Q: How can an antibody grip a surface that mixes positive and negative charges with aromatic rings and exposed backbone? That is the problem at this site on the cation transport regulator ChaC from Bacillaceae.

The target is: MYYFAYGSCMNVRDIKRTVDAKPVGAAVLKDYRFGYRAYSKARKGGVADIIPETGNEVEGILFEVPDFKGLDKREGHPHFYERIEVNVQLLETKEWVKAKTYSVVEKSEVDIAPFAYYSSLIIEGAKELTEEYQQKIKVLTKKLQNDPQSYE

The starting Fv is: VH: QVQLVQSGAEVKKPGASVKVSCKASGYTFTSRRINWVRQAPRQGLEWMGMINPNDGSTRYAQKFKDRVTMTRDTSTSTVYMELSSLRSEDTAVYYCARKLGINDPGIRLDYWGQGTLVTVSS VL: DIVMTQTPLSLSVTPGQPASISCRSSESVEIGSGDIFLYWYLHKPGQPPQLLIYLADDRASGVPDRFSGSGSGTDFTLKISRVEAEDVGVYYCMQLLEDPITFGGGTKVEIK

This is the structural model for those sequences.
């Protein structure tokens, strides 16, 4: 079974605490954009999400996993994140792979600044992604942390 | 101010259907999911399902899946719960409840309707 | 289904005295981030359920600070530091982690 990770689960050591995941490679999810569209009390800030948006792309790591039971529990499926089916393209081979990923059920209208430790997990896990994408995520994250979104 | 106002009490015979309405006001109707919860006499609270008013999508508790239908009308900011093939054990107070999410910290059921008593008797 | 088990089934409390209600879930209601999807409601006759505590220990708007929630994993507690007459009713814990959403069996609180 295939799992597309775009947040903290891109870190192999981190995901292996949840499931016996084998990395397949870096992949791209088209017509979505990355954002921080939910608040986690325990993470002390915004958490990673994907939002449908034609023309945009999300990069991540494709894993082979035995099942989704551990990931479902980790992500709070189905009330916090929902498991969805997507098609992703491996960066190296250009092969298309049908995979599952997780998207926030009830998204905030604006990005919520992530806590520094949480964002460091994403940045570390992104080191196998394109340099352009890594910079894009760093810029977005830094902007939010320097000028946190006011809510109500 | 947020309000969920439900339709009035109903008396039904076994085998009939009931359709309970829940009219929302004081917030953007399509921005929050609505849950239905019931309580039979001398019993606890029981979740029946939920509806996303934005697209009409639903998730039902397995116990009710074959008998419950939840719908909404965005022009009147109203959700509906219809329970068919009524039995005496369906006698209960039925509540709608708003699930807080996207624009507020912390997922929760924050506002509840006043409740609708449905009595099923022969 | 996640089964929520409350104890005691009822409490009779002298006004001004503390009360403590226990809730145990059959599975953890904590996700990988550490967020805890555990909730407390007060249900009074003739009224809808009132949210008291969300995410294990956050008080809902307008709820007095004599109410507090605590716990982790599968074991949770609601405490009322000084019970008042308006606190009479049936208390329910609830999990919002998995479908079906499930409630505890309730704890009836009465004044002596």
């Amino acid at each position: 079974m295939y799992y597309f990770a775009y947040g903290s689960c891109m870190n192999v050591r981190d995901i292996k605490r949840t499931v016996d995941a084998k990395p397949v490679g870096a992949a791209v999810l088209k017509d979505y954009r990355f954002g921080y569209r939910a608040y986690s009390k325990a993470r002390k800030g915004g958490v990673a999400d994907i939002i449908p948006e034609t023309g945009n792309e999300v990069e991540g790591i494709l894993f082979e996993v035995p099942d989704f039971k551990g990931l479902d529990k980790r992500e709070g499926h189905p009330h916090f994140y929902e498991r969805i089916e997507v098609n992703v393209q491996l960066l190296e081979t250009k092969e298309w792979v049908k995979a599952k990923t997780y998207s926030v059920v009830e998204k905030s209208e604006v990005d919520i600044a992530p806590f520094a430790y949480y964002s460091s997990l994403i940045i570390e896990g992104a080191k196998e992604l394109t340099e352009e994408y890594q910079q894009k995520i760093k810029v977005l994250t830094k902007k939010l942390q320097n000028d946190p979104q006011s809510y109500e | 101010q947020v309000q969920l106002v439900q339709s009035g009490a109903e008396v039904k015979k076994p085998g009939a259907s009931v359709k309970v309405s829940c009219k929302a006001s004081g917030y953007t109707f399509t921005s929050r999911r609505i849950n239905w919860v019931r309580q039979a006499p001398r019993q606890g609270l029981e979740w029946m399902g939920m509806i996303n008013p934005n697209d009409g999508s639903t998730r039902y508790a397995q116990k009710f899946k074959d008998r419950v239908t939840m719908t909404r009308d965005t022009s009147t900011s109203t959700v509906y719960m219809e329970l068919s093939s009524l039995r005496s054990e369906d006698t209960a107070v039925y509540y709608c409840a708003r699930k807080l999410g996207i624009n507020d910290p912390g997922i929760r059921l924050d506002y509840w309707g006043q409740g609708t008593l449905v009595t099923v008797s022969s | 289904d996640i089964v929520m088990t409350q104890t005691p089934l009822s409490l009779s409390v002298t006004p001004g005295q503390p009360a403590s209600i226990s809730c145990r879930s059959s599975e953890s209601v904590e996700i990988g981030s550490g967020d805890i999807f555990l909730y407390w409601y007060l249900h009074k006759p003739g009224q809808p359920p009132q949210l008291l505590i969300y995410l294990a220990d956050d008080r809902a708007s307008g709820v007095p600070d004599r109410f507090s929630g605590s716990g982790s994993g599968t074991d949770f507690t609601l405490k009322i530091s000084r019970v008042e007459a308006e606190d009479v009713g049936v208390y329910y814990c609830m999990q919002l982690l998995e479908d079906p959403i499930t409630f505890g069996g309730g704890t009836k609180v009465e004044i002596k």

A: It must pair charges, cover rings and replace hydrogen bonds to water. All structures and binding outcomes here are computed, not measured. Numbering is sequential along each chain, without an antibody scheme.

Q: Heavy-chain N103 hydrogen-bonds to the backbone of target E109, and light-chain D57 forms a salt bridge with target K41. Does N103Y with D57Q weaken or strengthen association?

A: It greatly weakens predicted association. No reliable pose emerges, so lost polar pairing is only a possible explanation.

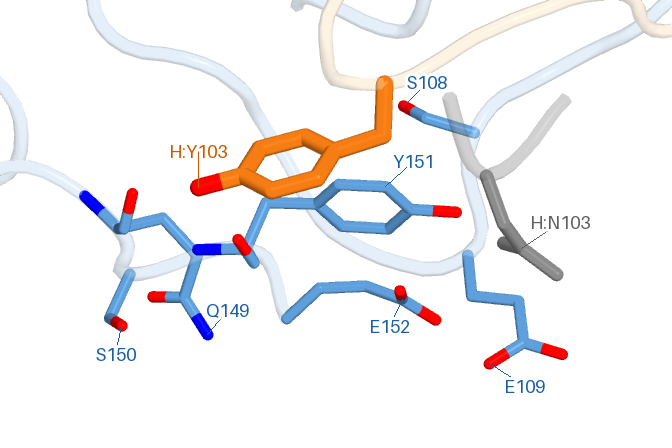
Heavy-chain N103Y is overlaid on the earlier pose near target S108, E109 and Y151, with the old side chain gray, the new orange and the target blue. Dashes in these pictures mark polar contacts in a single prediction; the text counts only contacts that most of the models share.

Q: Heavy-chain R33 pairs with target E106, heavy-chain P105 has no lasting contact, and light-chain D35 hydrogen-bonds to target S40 and the K41 and A42 backbone. Would you expect R33K, P105Y and D35Y to destabilise the complex?

A: Yes, it is likely much less stable. The mutant cannot be placed confidently, but tyrosine probably cannot reproduce aspartate's compact hydrogen-bond network.

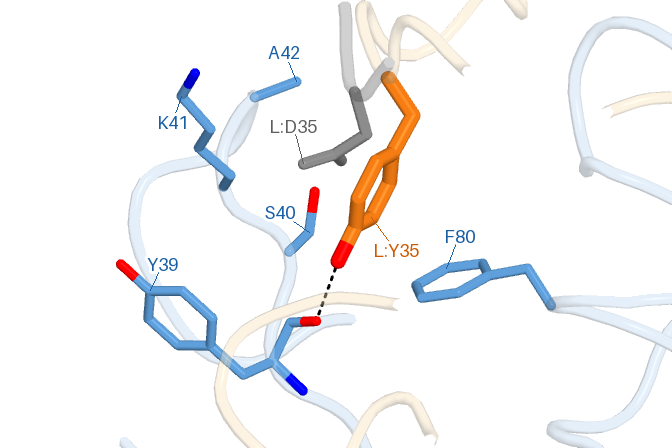
Light-chain D35Y is shown with target S40, K41 and A42.

Q: Heavy-chain M50 grazes target H79, while light-chain L96 and L97 rest against target H79 and G76 respectively. Are M50T, L96N and L97H expected to enhance or reduce affinity?

A: They are expected to reduce it. Light-chain N96 still meets target H79, but the other replacements make little contact. The pose shifts and heavy-chain R33 loses its salt bridge, which may explain the decline.

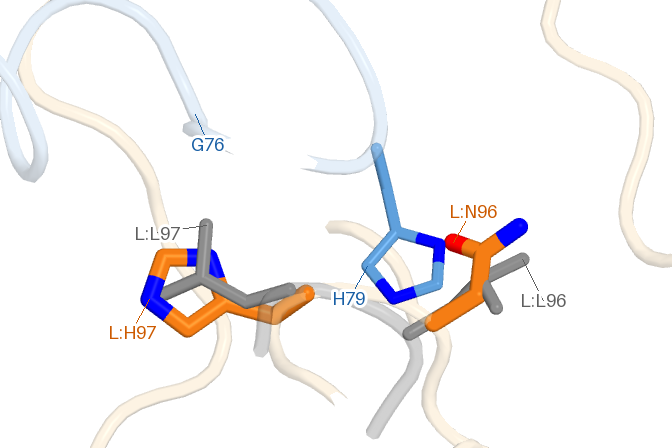
Light-chain L97H and L96N are shown with target G76 and H79.

Q: Heavy-chain I107 lies against target F80, and light-chain E98 skims target H77, P78 and H79. Will the target be bound less tightly after I107L and E98Q?

A: No, more tightly in the prediction, so both carry forward into the best design so far. The leucine contacts target H79, the glutamine remains peripheral, and heavy-chain N103 gains contact with target A38. Better loop seating may help, though neither replacement is isolated.

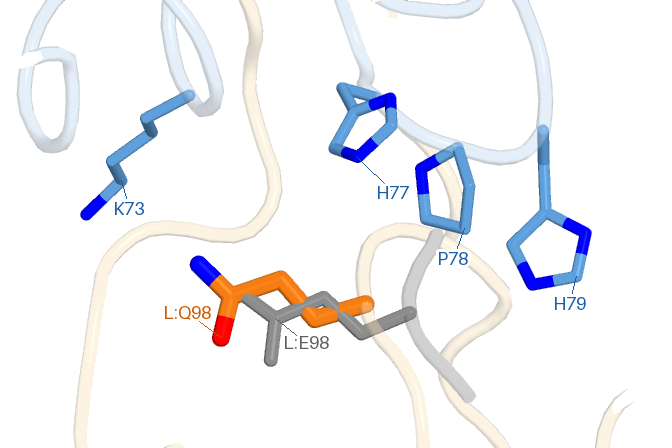
Light-chain E98Q appears beside target K73, H77, P78 and H79.

Q: Heavy-chain D104 has no persistent contact, and light-chain S33 touches target R43. Does D104H with S33L weaken or strengthen association?

A: It weakens modelled association relative to the best design so far. The histidine stays unengaged, while the leucine reaches target R43, V47 and F80. Heavy-chain K99 loses its salt bridge to target E106, and heavy-chain N103 its bond to target R37, perhaps outweighing that packing.

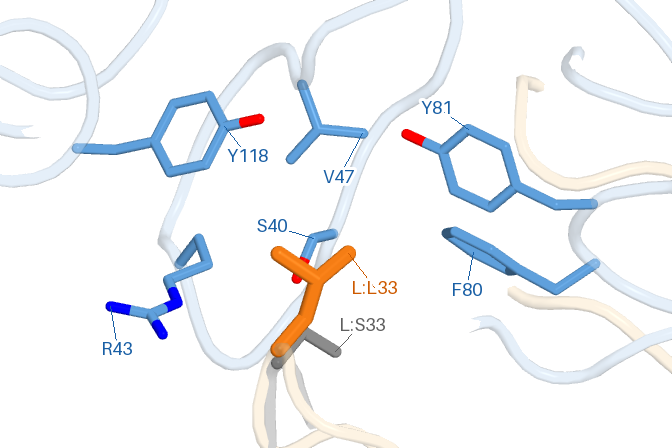
Light-chain S33L appears with target R43, V47, F80 and Y118.

Q: Heavy-chain N103 now bonds to the target backbone at R37, Y39 and E106, while heavy-chain R32 lacks a steady partner. Would heavy-chain R32H and N103E, plus light-chain S33L beside target R43, destabilise the complex?

A: Yes, severe destabilisation is predicted. The leucine meets target R43 and R74 and the histidine grazes target E106, but the glutamate disengages. Unlike asparagine, its side chain cannot donate hydrogen bonds to backbone carbonyls, a plausible cause.

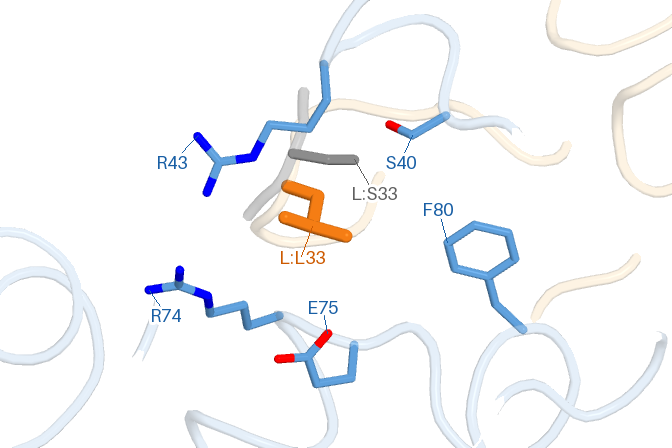
Light-chain S33L is drawn with target R43, R74 and F80.

Q: Heavy-chain L100 brushes target E106, and light-chain I101 brushes target H79. Should L100Y and I101V, again with light-chain S33L, enhance or reduce affinity?

A: The expectation is reduced affinity. The tyrosine finds no partner, the valine stays marginal, and light-chain L33 meets target R74. The likely cost is that heavy-chain K99 and N103 again lose their links to target E106 and R37.

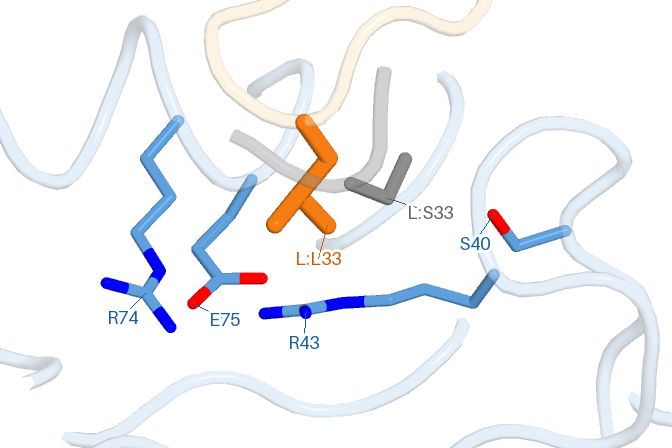
Light-chain S33L is shown near target R43, R74 and E75.

Q: Will the target be held less tightly after heavy-chain N103G, at the backbone-binding asparagine, and light-chain S33F, beside target R43?

A: Yes, far less tightly, by prediction. The phenylalanine contacts target R43, F80 and Y81, but the glycine only skims target S108. Added aromatic packing apparently cannot compensate for the missing amide.

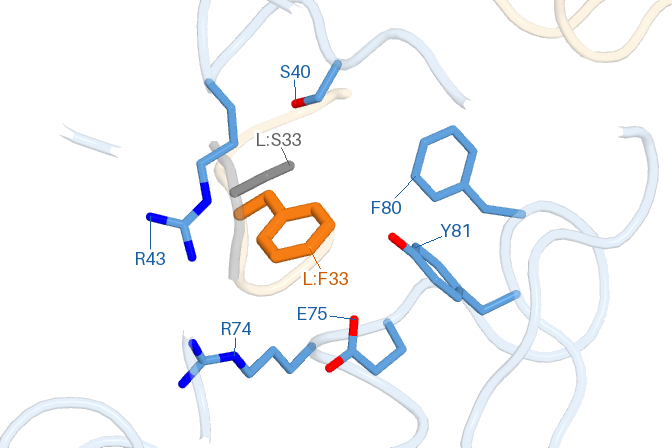
Light-chain S33F appears with target R43, F80 and Y81.

Q: Heavy-chain G101 grazes target E106, light-chain S28 grazes target K73, and light-chain D35 holds target S40 through A42. Do G101D, S28D and D35I weaken or strengthen association?

A: They sharply weaken computed association, leaving no dependable pose. Isoleucine cannot supply aspartate's hydrogen bonds, and a new carboxylate near target E106 might be repelled.

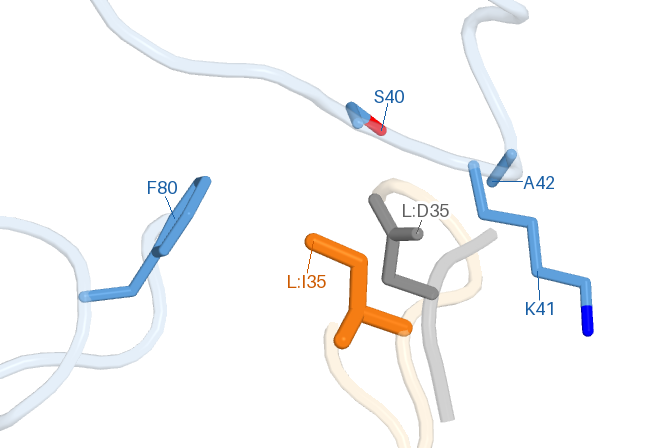
Light-chain D35I is drawn with target S40, K41 and A42.

Q: Light-chain S33 touches target R43, while light-chain L96 and L97 now only skim the target loop around H79. Would S33K, L96V and L97S destabilise the complex?

A: Yes, it is likely destabilised greatly. The smaller residues remain marginal, and the lysine pairs with target E75 but sits near target R43 and R74. Repulsion may contribute, alongside lost contacts at heavy-chain I102 and N103.

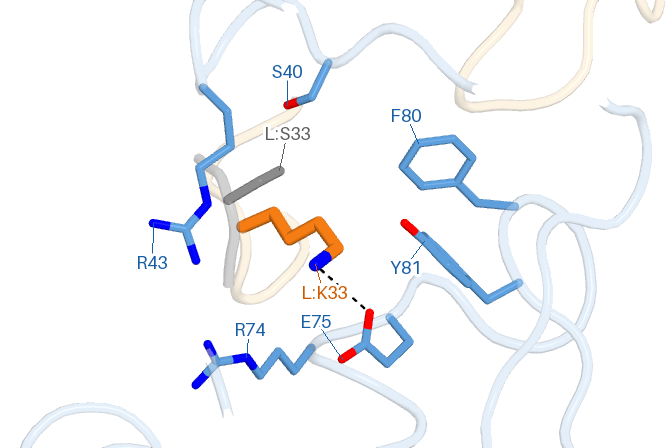
Light-chain S33K appears among target R43, R74 and E75.

Q: Heavy-chain I102 nestles against target A38 and F80; heavy-chain L100 and light-chain G34 lightly touch target E106 and A42 respectively. Are L100Y, I102H and G34M expected to be affinity-enhancing or affinity-reducing?

A: They are expected to be strongly reducing. The methionine reaches target F80, but the tyrosine is unengaged and the histidine merely brushes target E109. Heavy-chain N103 also loses backbone bonds, suggesting that the neighbouring isoleucine helps position it.

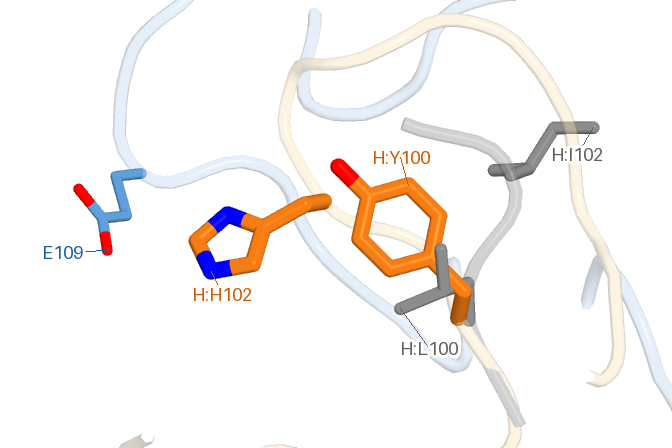
Heavy-chain I102H and L100Y appear with target E109, the old binder overlaid on the new pose.

Q: Heavy-chain S31 has no stable contact, light-chain I31 touches target G76 and F80, and light-chain S33 touches target R43. Will binding be looser after heavy-chain S31N with light-chain I31T and S33L?

A: No, it is predicted to be far tighter, making this mutant the best design so far. The leucine fits against target R43, V47, F80 and Y118, with a backbone hydrogen bond to R43. The asparagine stays free and the threonine makes only glancing contacts. S33L also occurs in losing mutants, so context matters: perhaps the smaller threonine lets it settle, though no replacement earns sole credit.

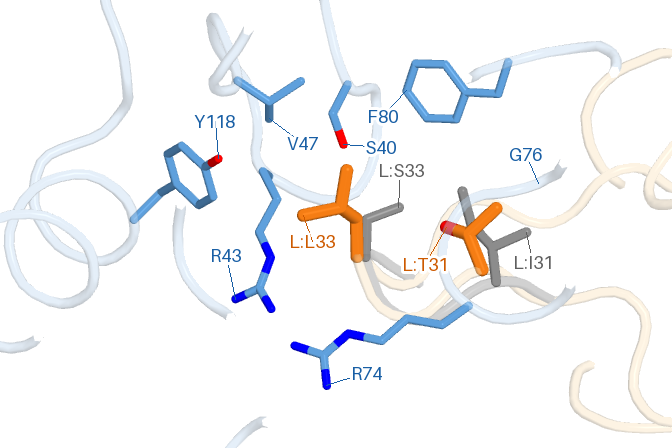
Light-chain S33L and I31T are shown with target R43, V47, G76, F80 and Y118.

Q: Heavy-chain G101 skims target E106, and heavy-chain L107 now covers target H79 and F80. Does G101N with L107T weaken or strengthen association?

A: It weakens predicted association greatly. The asparagine finds no steady partner, the threonine scarcely reaches the rings, and the pose shifts. Reduced hydrophobic cover or lost glycine flexibility could be responsible.

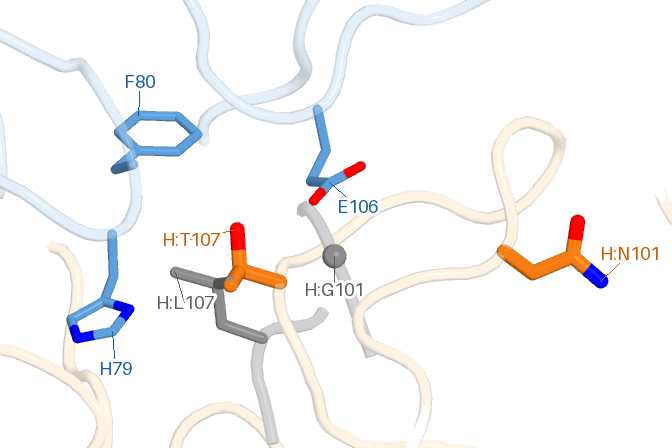
Heavy-chain L107T and G101N appear with target H79, F80 and E106.

Q: Heavy-chain N103 still grips the target backbone, and light-chain L97 leans on target K73. Would you expect N103W and L97Q to destabilise the complex?

A: Yes, substantial destabilisation is likely. The glutamine bonds to the backbone of target K73, but the tryptophan disengages and heavy-chain I102 loses its packing. The bulky ring probably cannot fill the amide's role.

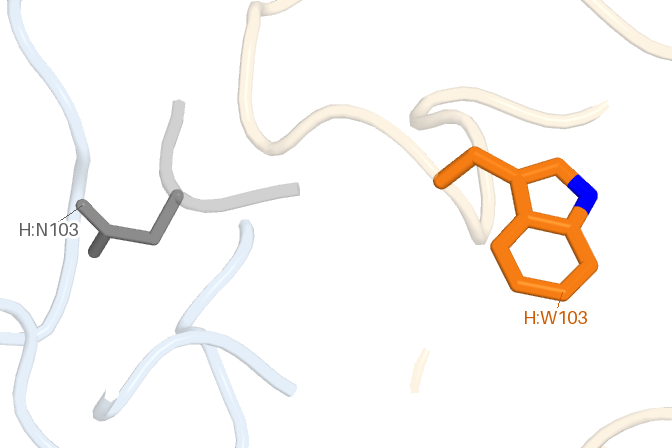
Heavy-chain N103W is shown with the old binder overlaid on the new pose and no target residue near enough to draw.

Q: Heavy-chain I102 contacts target A38 and F80, and heavy-chain L107 contacts target H79 and F80. Should I102V with L107R enhance or reduce affinity?

A: A large reduction is expected. The valine moves to target K107 and S108, the arginine keeps only target F80, and heavy-chain N103 loses its backbone bonds. Altered packing seems to unseat the loop.

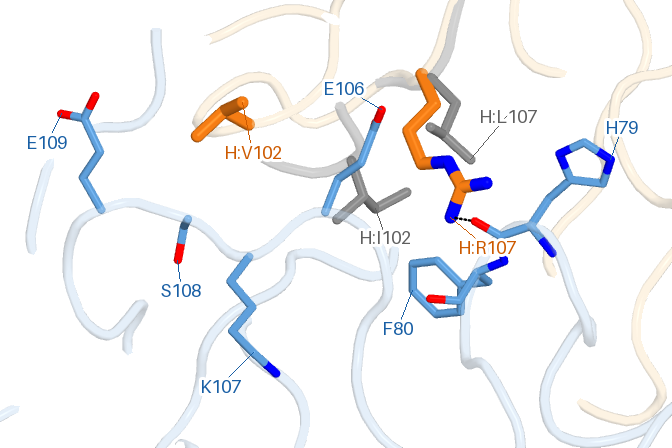
Heavy-chain I102V and L107R appear with target H79, F80, K107 and S108, the old binder overlaid on the new pose.

Q: Which design is best overall?

A: The one combining heavy-chain S31N and I107L with light-chain I31T, S33L and E98Q. Its predicted binding is far better than the start's, and its interface is confidently modelled.

Its sequence is: VH: QVQLVQSGAEVKKPGASVKVSCKASGYTFTNRRINWVRQAPRQGLEWMGMINPNDGSTRYAQKFKDRVTMTRDTSTSTVYMELSSLRSEDTAVYYCARKLGINDPGLRLDYWGQGTLVTVSS VL: DIVMTQTPLSLSVTPGQPASISCRSSESVETGLGDIFLYWYLHKPGQPPQLLIYLADDRASGVPDRFSGSGSGTDFTLKISRVEAEDVGVYYCMQLLQDPITFGGGTKVEIK

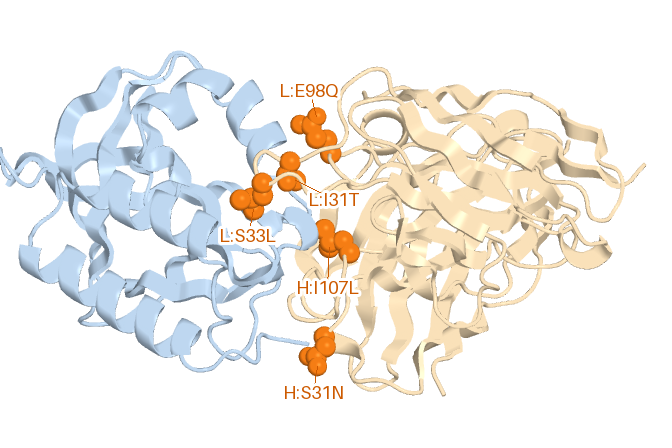
The final complex shows the target in pale blue, the binder in pale orange and the changed side chains as orange spheres.

Q: What does this target want from a binder?

A: The predictions favor compact polar side chains against its backbone: heavy-chain N103 at target R37, Y39 and E106, and light-chain D35 at target S40 through A42. They favor hydrophobic cover around target F80 from heavy-chain I102 and L107 and light-chain F37, joined by light-chain L33 where its surroundings allow. Complementary charges complete the interface: heavy-chain R33 and K99 at target E106, light-chain D57 and D58 at target K41, and light-chain E27 at target K73.

Because the replacements come in groups, individual blame remains an inference. Still, the predictions argue against replacing either polar anchor, making the hydrophobic heavy-chain positions polar, adding positive charge beside target R43 and R74, or gaining new packing at the expense of existing hydrogen bonds.